Nanobody substitutions against a Kroppenstedtia spore coat protein

A glycine within a helix is the most distinctive residue of this site on a Kroppenstedtia spore coat protein. Lacking a side chain, it leaves room among its larger neighbours on the helical surface. The structures and binding effects described here, however plausible, were computed and not measured.

Target sequence: MLKLGLHESLDLHELGVFKTNCMAKSSLMQTMVHDVQLNQLIQSDMETSRRHLEEIQGFLTQQQGGLTQ

Starting nanobody: QVQLVESGGGLVQAGDSLRLSCAASGRTSGLEASAWFRQAPGKEREFVAAINLLDGSTYYADSVRGRFTISKDNAKNTVNLRMNSLKSEDTAIYYCAAQYFASPYLYPNPNAYLYWGQGTQVTVSS

Folding the sequences together gives this model.
């Protein structure tokens, strides 16, 4: 089922924005962390977030198509 | 997957103008933000300019406001940076970046961008 309602599409886009904010904040935290293993965990979380952003966009693109302005 | 390729860099004299282009390919539909960053030797990467690809709004670092113009060309699927009144301080590698999700306070943050080009060198001699 690839059909999304308008409300669901707006919520999914807001999730994308939220995760982008989280990824940016995690990167700032890396500059303050000296423990190698903790830095690797933060990096792994950021890589997962990158994948989620691409997946979220995949759902939105299927819903609306890639329209140019 | 989006690939970004910058072009237009080179050696110019102070006061000259130069135009950089960033060509995007791959899954480019849905990109909402694009930006230029630059990095001089021994310095951290710094924000130059960004454009909201949905409404065309533009944002500039104070150091380049009034001299640089970011724009998009939908027909060529490119984002361009017109650089006027170049100074030696503008010497850097210029990187293009892009992201699916625009957010007001994230444009100057390099970690808010998913995709990056390999960069193009701009050298401004006196």
């Amino acid at each position: 089922m690839l059909k999304l309602g308008l409300h669901e599409s707006l919520d999914l886009h807001e999730l994308g924005v939220f995760k982008t904010n989280c990824m940016a904040k995690s990167s700032l935290m890396q500059t303050m962390v000296h423990d190698v293993q903790l830095n690797q965990l933060i990096q792994s979380d950021m890589e997962t977030s990158r994948r989620h952003l691409e997946e979220i966009q995949g759902f939105l693109t299927q819903q609306q198509g890639g329209l140019t302005q | 997957q989006v690939q970004l390729v910058e072009s237009g860099g080179g050696l110019v004299q102070a006061g000259d103008s130069l135009r950089l282009s960033c060509a995007a390919s791959g899954r480019t539909s849905g990109l909402e933000a694009s930006a230029w960053f630059r990095q001089a030797p021994g310095k951290e990467r710094e924000f130059v300019a960004a454009i909201n690809l949905l409404d065309g709004s533009t944002y500039y670092a104070d150091s380049v406001r009034g001299r640089f113009t970011i724009s998009k060309d939908n027909a060529k699927n490119t984002v361009n940076l017109r650089m006027n009144s170049l100074k030696s301080e503008d010497t850097a590698i210029y990187y293009c970046a892009a992201q699916y999700f625009a957010s007001p306070y994230l444009y100057p943050n390099p970690n808010a961008y998913l995709y990056w080009g390999q960069g193009t060198q701009v050298t401004v001699s006196s």

Numbering is sequential along each chain, not by an antibody scheme. At the start, binder F101 lay over that glycine, target G16. Elsewhere in CDR3, Y100 met target E54 and Q57, L106 covered T20, N21 and A24, and L114 lay against M23, R50 and L53. Binder E32, N111 and Y115 hydrogen-bonded to target H13, S27 and E54, respectively. Each trial was built on the best design so far, called the reference.

Trial 1. The F101L variant lost much of its predicted binding strength against the reference. The phenylalanine had touched target H13, G16, V17, L53, I56, Q57 and L60, a largely nonpolar pocket. With leucine, the nanobody could not be placed reliably. Presumably a smaller, branched side chain cannot fill the space as a flat ring does.

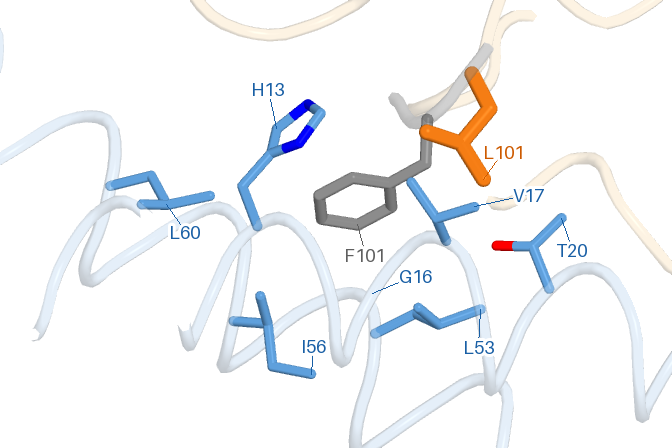
F101L near target H13, G16, V17, L53, I56 and L60, with the old side chain gray, the new one orange and target residues blue. In every panel, a dashed line is a polar contact in that particular model; the text counts only contacts that most of the models share.

Trial 2. In comparison to the reference, the binder carrying L54I/A112S showed essentially no change in predicted affinity. Binder position 54, in CDR2, made no lasting contact as either isomer. Serine at 112 only grazed target T20 and A24, as alanine had, so its hydroxyl apparently added little. Neither substitution was kept.

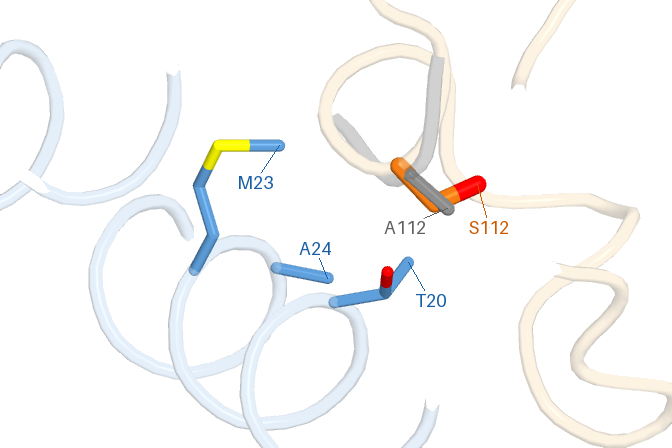
A112S beside target T20, M23 and A24.

Trial 3. With F101W, modelled binding went down sharply. The phenylalanine's fit between target G16 and L53, I56 and L60 gave way to a complex with no dependable arrangement. Since both a smaller aliphatic group and a larger aromatic one fared badly, the pocket probably selects for shape as well as hydrophobicity.

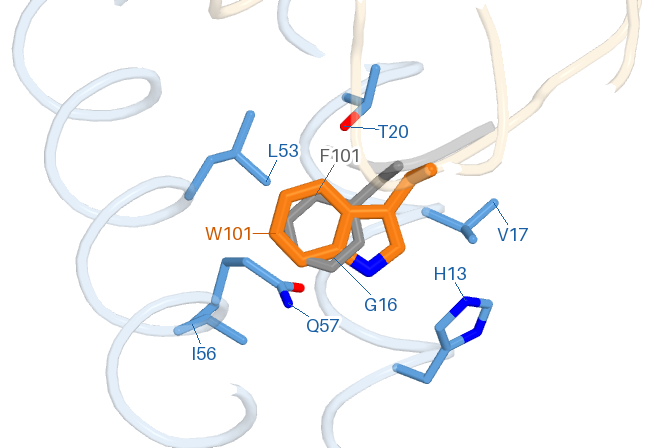
F101W among target H13, G16, V17, L53, I56 and Q57.

Trial 4. S29I put predicted binding above that of the reference. In CDR1, the serine had just brushed target Q57 and T61, whereas isoleucine settled against T61. Threonine offers a methyl group, and covering it with a longer nonpolar side chain plausibly extended the interface. This variant became the reference.

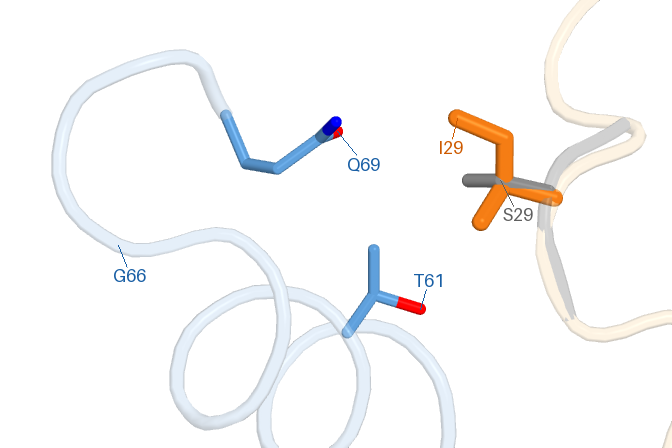
S29I with target T61, G66 and Q69.

Trial 5. L114F was predicted to compromise binding. The leucine had rested against target R50 and L53, with a backbone hydrogen bond to R50. Phenylalanine kept the side-chain contacts and reached M23, but the hydrogen bond disappeared, as did the packing of binder Y115 against target E54. The bulkier ring may have displaced this stretch of CDR3. Leucine stayed.

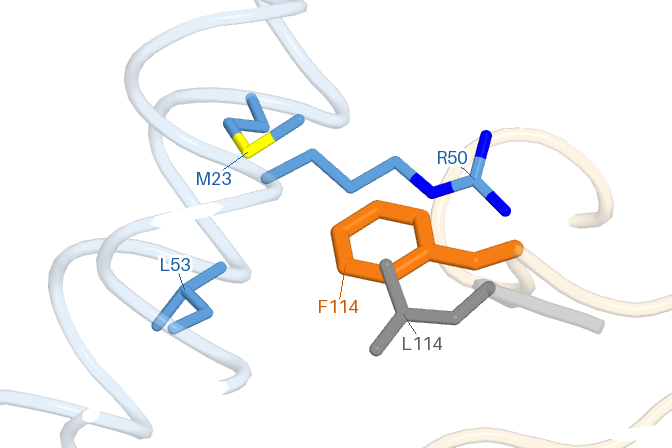
L114F against target M23, R50 and L53.

Trial 6. Once L106V/L114D was introduced, the nanobody became a far weaker binder in the prediction. Binder L106 had touched target T20, and L114 had engaged R50 and L53, but the variant found no convincing position on the target. Aspartate might seem a partner for R50, yet it would put a charge beside the nonpolar L53. The shorter valine may also have contributed, and the pair cannot separate these effects.

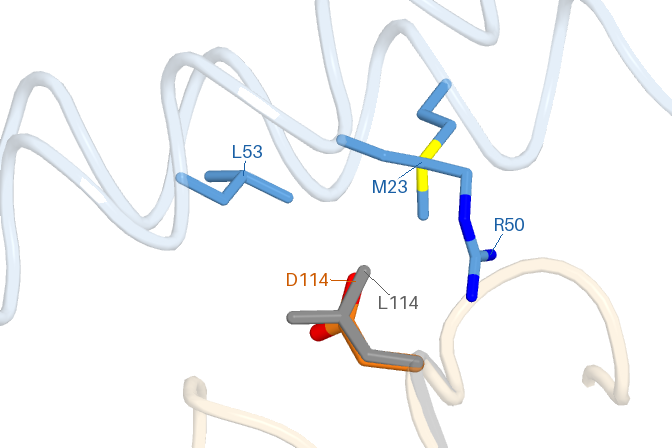
L114D near target M23, R50 and L53, with the variant superimposed on the reference pose.

Trial 7. The computed interaction of the R27V/I29P variant lost strength against the reference. Binder R27 had skimmed target G58, and valine made no persistent contact. Proline at 29 gave up the isoleucine's hold on target T61 and only grazed Q57. That loss fits trial 4, although removing the arginine or stiffening CDR1 could also have mattered.

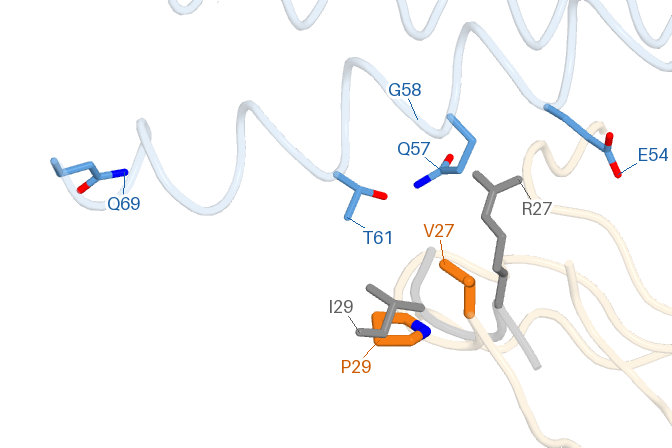
R27V/I29P alongside target E54, Q57, G58 and T61.

Trial 8. The binder carrying A112V showed a gain in predicted affinity over the reference. Alanine had hardly reached target T20 and A24, while valine sat against both and against M23. Its extra methyl groups probably filled a shallow nonpolar gap that serine had not. Binder N111 also gained a backbone hydrogen bond to target R50, though binder Q99 lost contact with T20. A112V was carried forward.

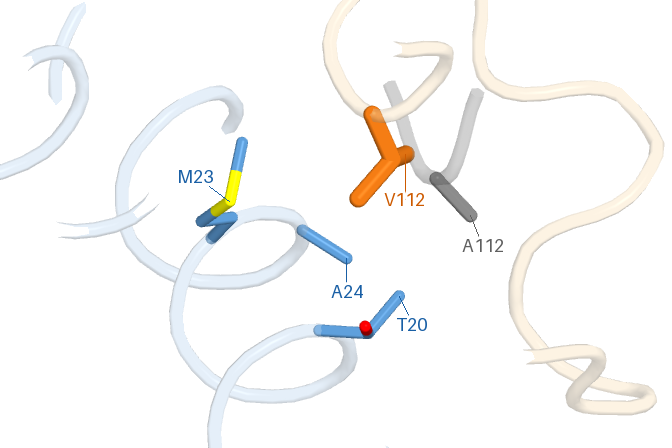
A112V facing target T20, M23 and A24.

Trial 9. With Y100M, predicted binding fell steeply. Methionine retained the tyrosine's contacts with target E54 and Q57 and added L53. Hydrogen bonds also appeared from binder Y105 to target N21 and from the L114 backbone to target R50. These contacts do not explain the loss, and a busier interface was evidently no guarantee of a better prediction.

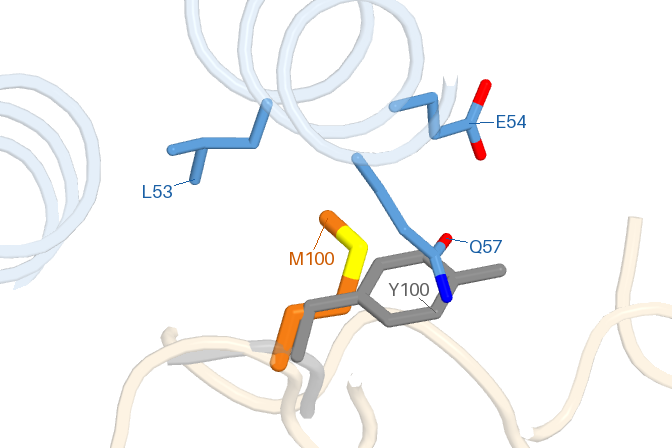
Y100M beside target L53, E54 and Q57.

Trial 10. G30T left modelled binding far below that of the reference. The CDR1 glycine had lightly touched target Q57, and threonine instead hydrogen-bonded to Q64. Binder Q99 regained target T20, and N111 traded its packing against S27 for a hydrogen bond. However, F101 lost target Q57 and L114 lost L53. A branched residue in place of glycine may have reshaped CDR1 and disturbed the seating of CDR3.

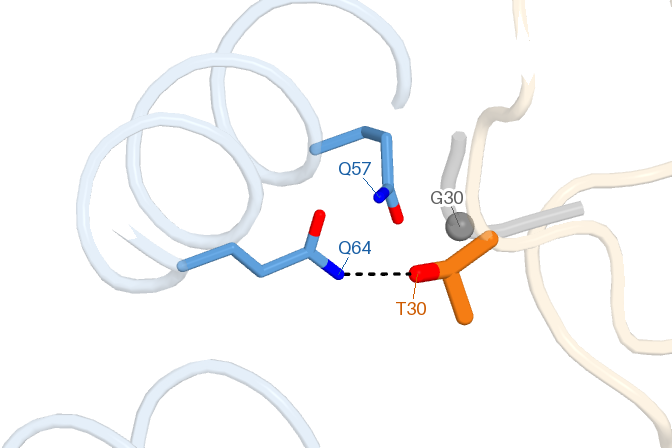
G30T with target Q57 and Q64.

Trial 11. P104R/L106Y was predicted to improve binding. Binder position 104 had no sustained target contact before or after. At 106, leucine had touched target T20 and A24, while tyrosine lay across N21, A24 and K25, where a polar-tipped ring could suit the mixed surface. Binder N109 gained contact with A24, and N111 exchanged its backbone bond to R50 for a hydrogen bond to S27. Replacing proline could also have relaxed the loop, so neither substitution can take sole credit. Both entered the reference.

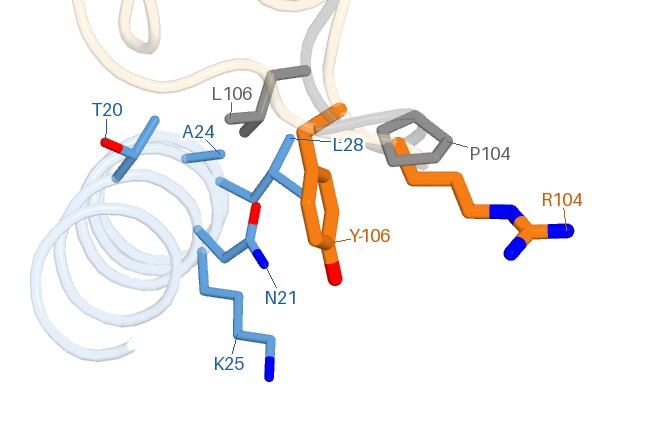
P104R/L106Y near target T20, N21, A24, K25 and L28.

Trial 12. When G30T was introduced into this new reference, the nanobody became a much weaker predicted binder. The glycine's glancing contact with target Q57 went, and threonine found no stable partner. Binder Y113 lost its backbone bond to target R50, and Y115 lost both its hydrogen bond and its packing with E54. As in trial 10, the disturbance reached CDR3, suggesting an indirect effect of loop shape.

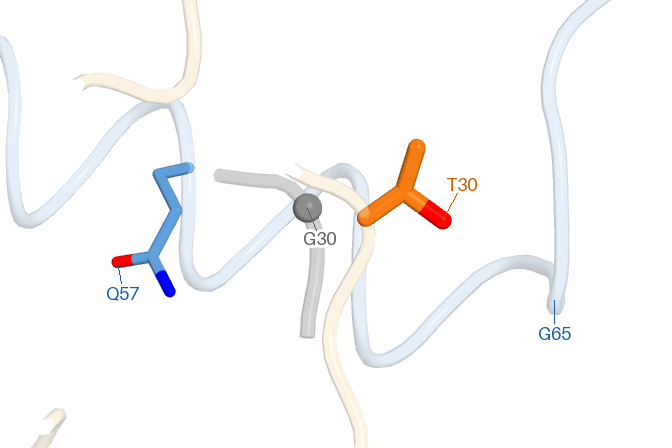
G30T with target Q57 and G65.

Trial 13. The Y100V variant suffered a large loss of computed binding strength. Valine touched target Q57 just as tyrosine had, but binder F101 lost Q57, L114 lost its packing against R50, and Y115 moved its hydrogen bond from E54 to Q57. Binder R27 and I29 gained contact with target T61. Taken with the methionine result, this suggests that the tyrosine helps organise the loop, a role its direct contacts would not reveal.

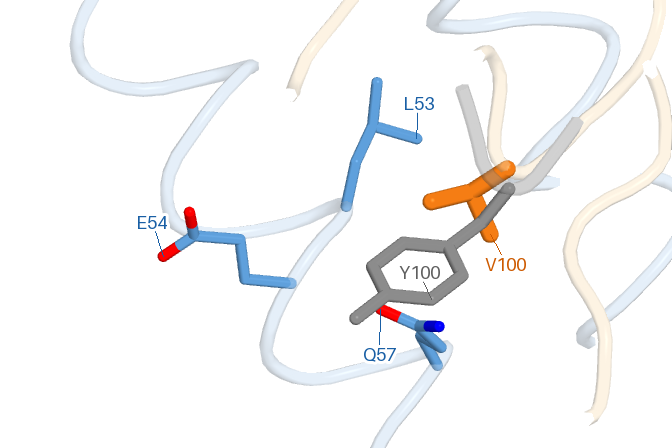
Y100V beside target L53, E54 and Q57.

Trial 14. Compared with the reference, the binder carrying V112P showed a large drop in predicted affinity. Proline kept the valine's contacts with target T20 and A24, and backbone bonds appeared from binder F101 to T20 and from N111 to R50. Meanwhile N111 came away from target M46, and Y115 stopped packing against E54. Proline restricts the backbone and removes its amide hydrogen, which may have mattered more than the retained contacts.

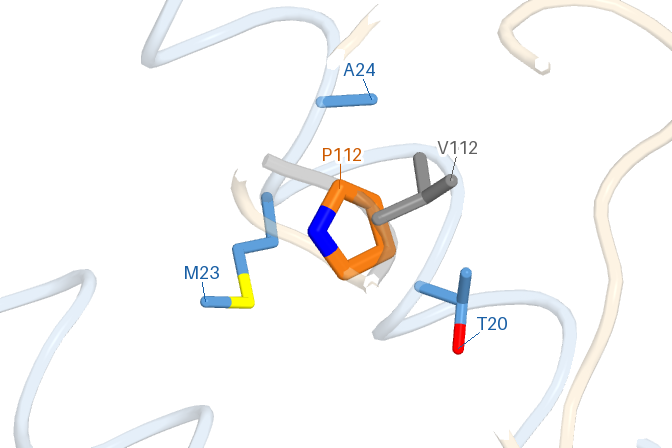
V112P facing target T20, M23 and A24.

Trial 15. With N111Y, predicted binding stayed about where it was. Tyrosine lay against target S27 and M46, as asparagine had, but without the hydrogen bond to S27. Binder V112 also lost target A24, and Y113 its backbone bond to R50. The ring's broader surface may have offset these losses. The reference kept asparagine.

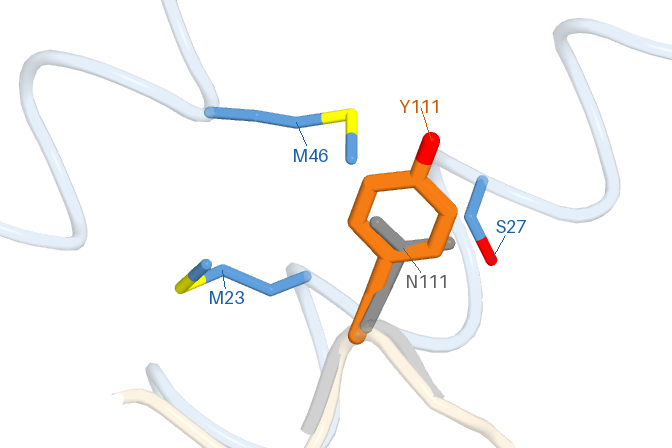
N111Y against target M23, S27 and M46.

Trial 16. G30T/N111Y brought modelled binding below that of the reference. Threonine skimmed target Q64 where glycine had skimmed Q57. Tyrosine gave up the hydrogen bond to target S27 while touching M23, S27 and M46. Binder Y113 lost its bond to R50, and Y115 left E54 to hydrogen-bond with Q57. The single substitutions point to G30T as the likely liability, though the contacts do not explain why the loss was milder here.

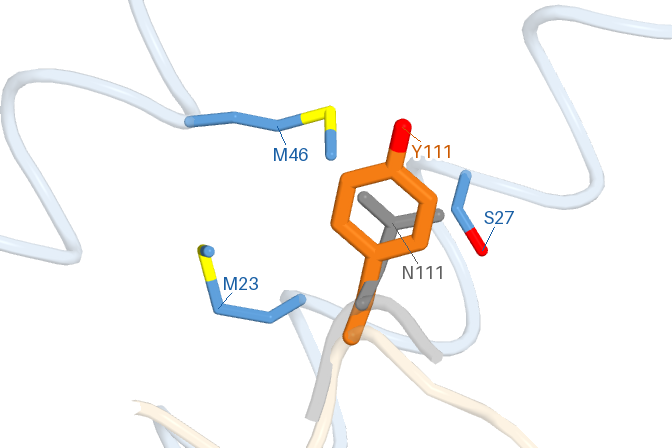
N111Y in the G30T/N111Y variant, with target M23, S27 and M46.

The best design was the reference from trial 11, carrying S29I/P104R/L106Y/A112V. Its predicted binding was far better than that of the start, although confidence in the modelled interface was only moderate.

Final sequence: QVQLVESGGGLVQAGDSLRLSCAASGRTIGLEASAWFRQAPGKEREFVAAINLLDGSTYYADSVRGRFTISKDNAKNTVNLRMNSLKSEDTAIYYCAAQYFASRYYYPNPNVYLYWGQGTQVTVSS

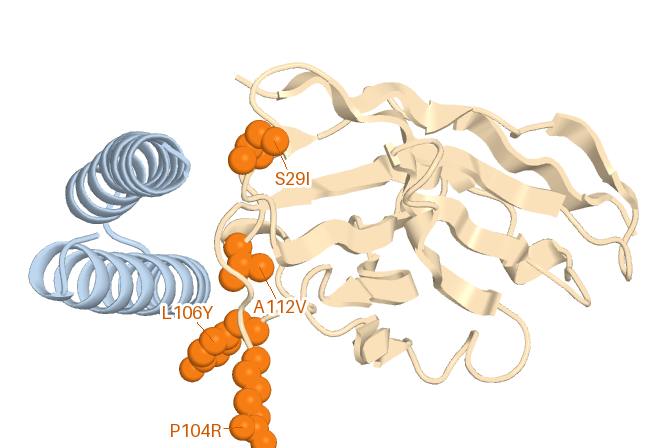
The final complex, with the target pale blue, the binder pale orange and side chains that differ from the start as orange spheres.

The predictions favor an interface carried by CDR3. The target pocket around G16 wants phenylalanine at binder 101, with tyrosine beside it at 100. Target R50 and L53 suit leucine at 114, and T20 and A24 a compact nonpolar valine at 112. Tyrosine at 106 covers target N21, A24 and K25, though it was tested only together with R104. Position 111 accepts asparagine or tyrosine against target S27 and M46. In CDR1, the predictions favor glycine at 30 and isoleucine at 29, although the latter's contact with target T61 did not persist in the final model.

Hydrogen bonds complete that model: binder E32 to target H13, Q99 to T20, S103 to N21, N109 and N111 to S27, Y115 to E54, and the Y113 and L114 backbones to R50. The predictions argue against resizing F101, replacing Y100 with an aliphatic residue, or placing threonine at 30, proline at 112 or phenylalanine at 114. R27V/I29P and L106V/L114D were disfavored as pairs.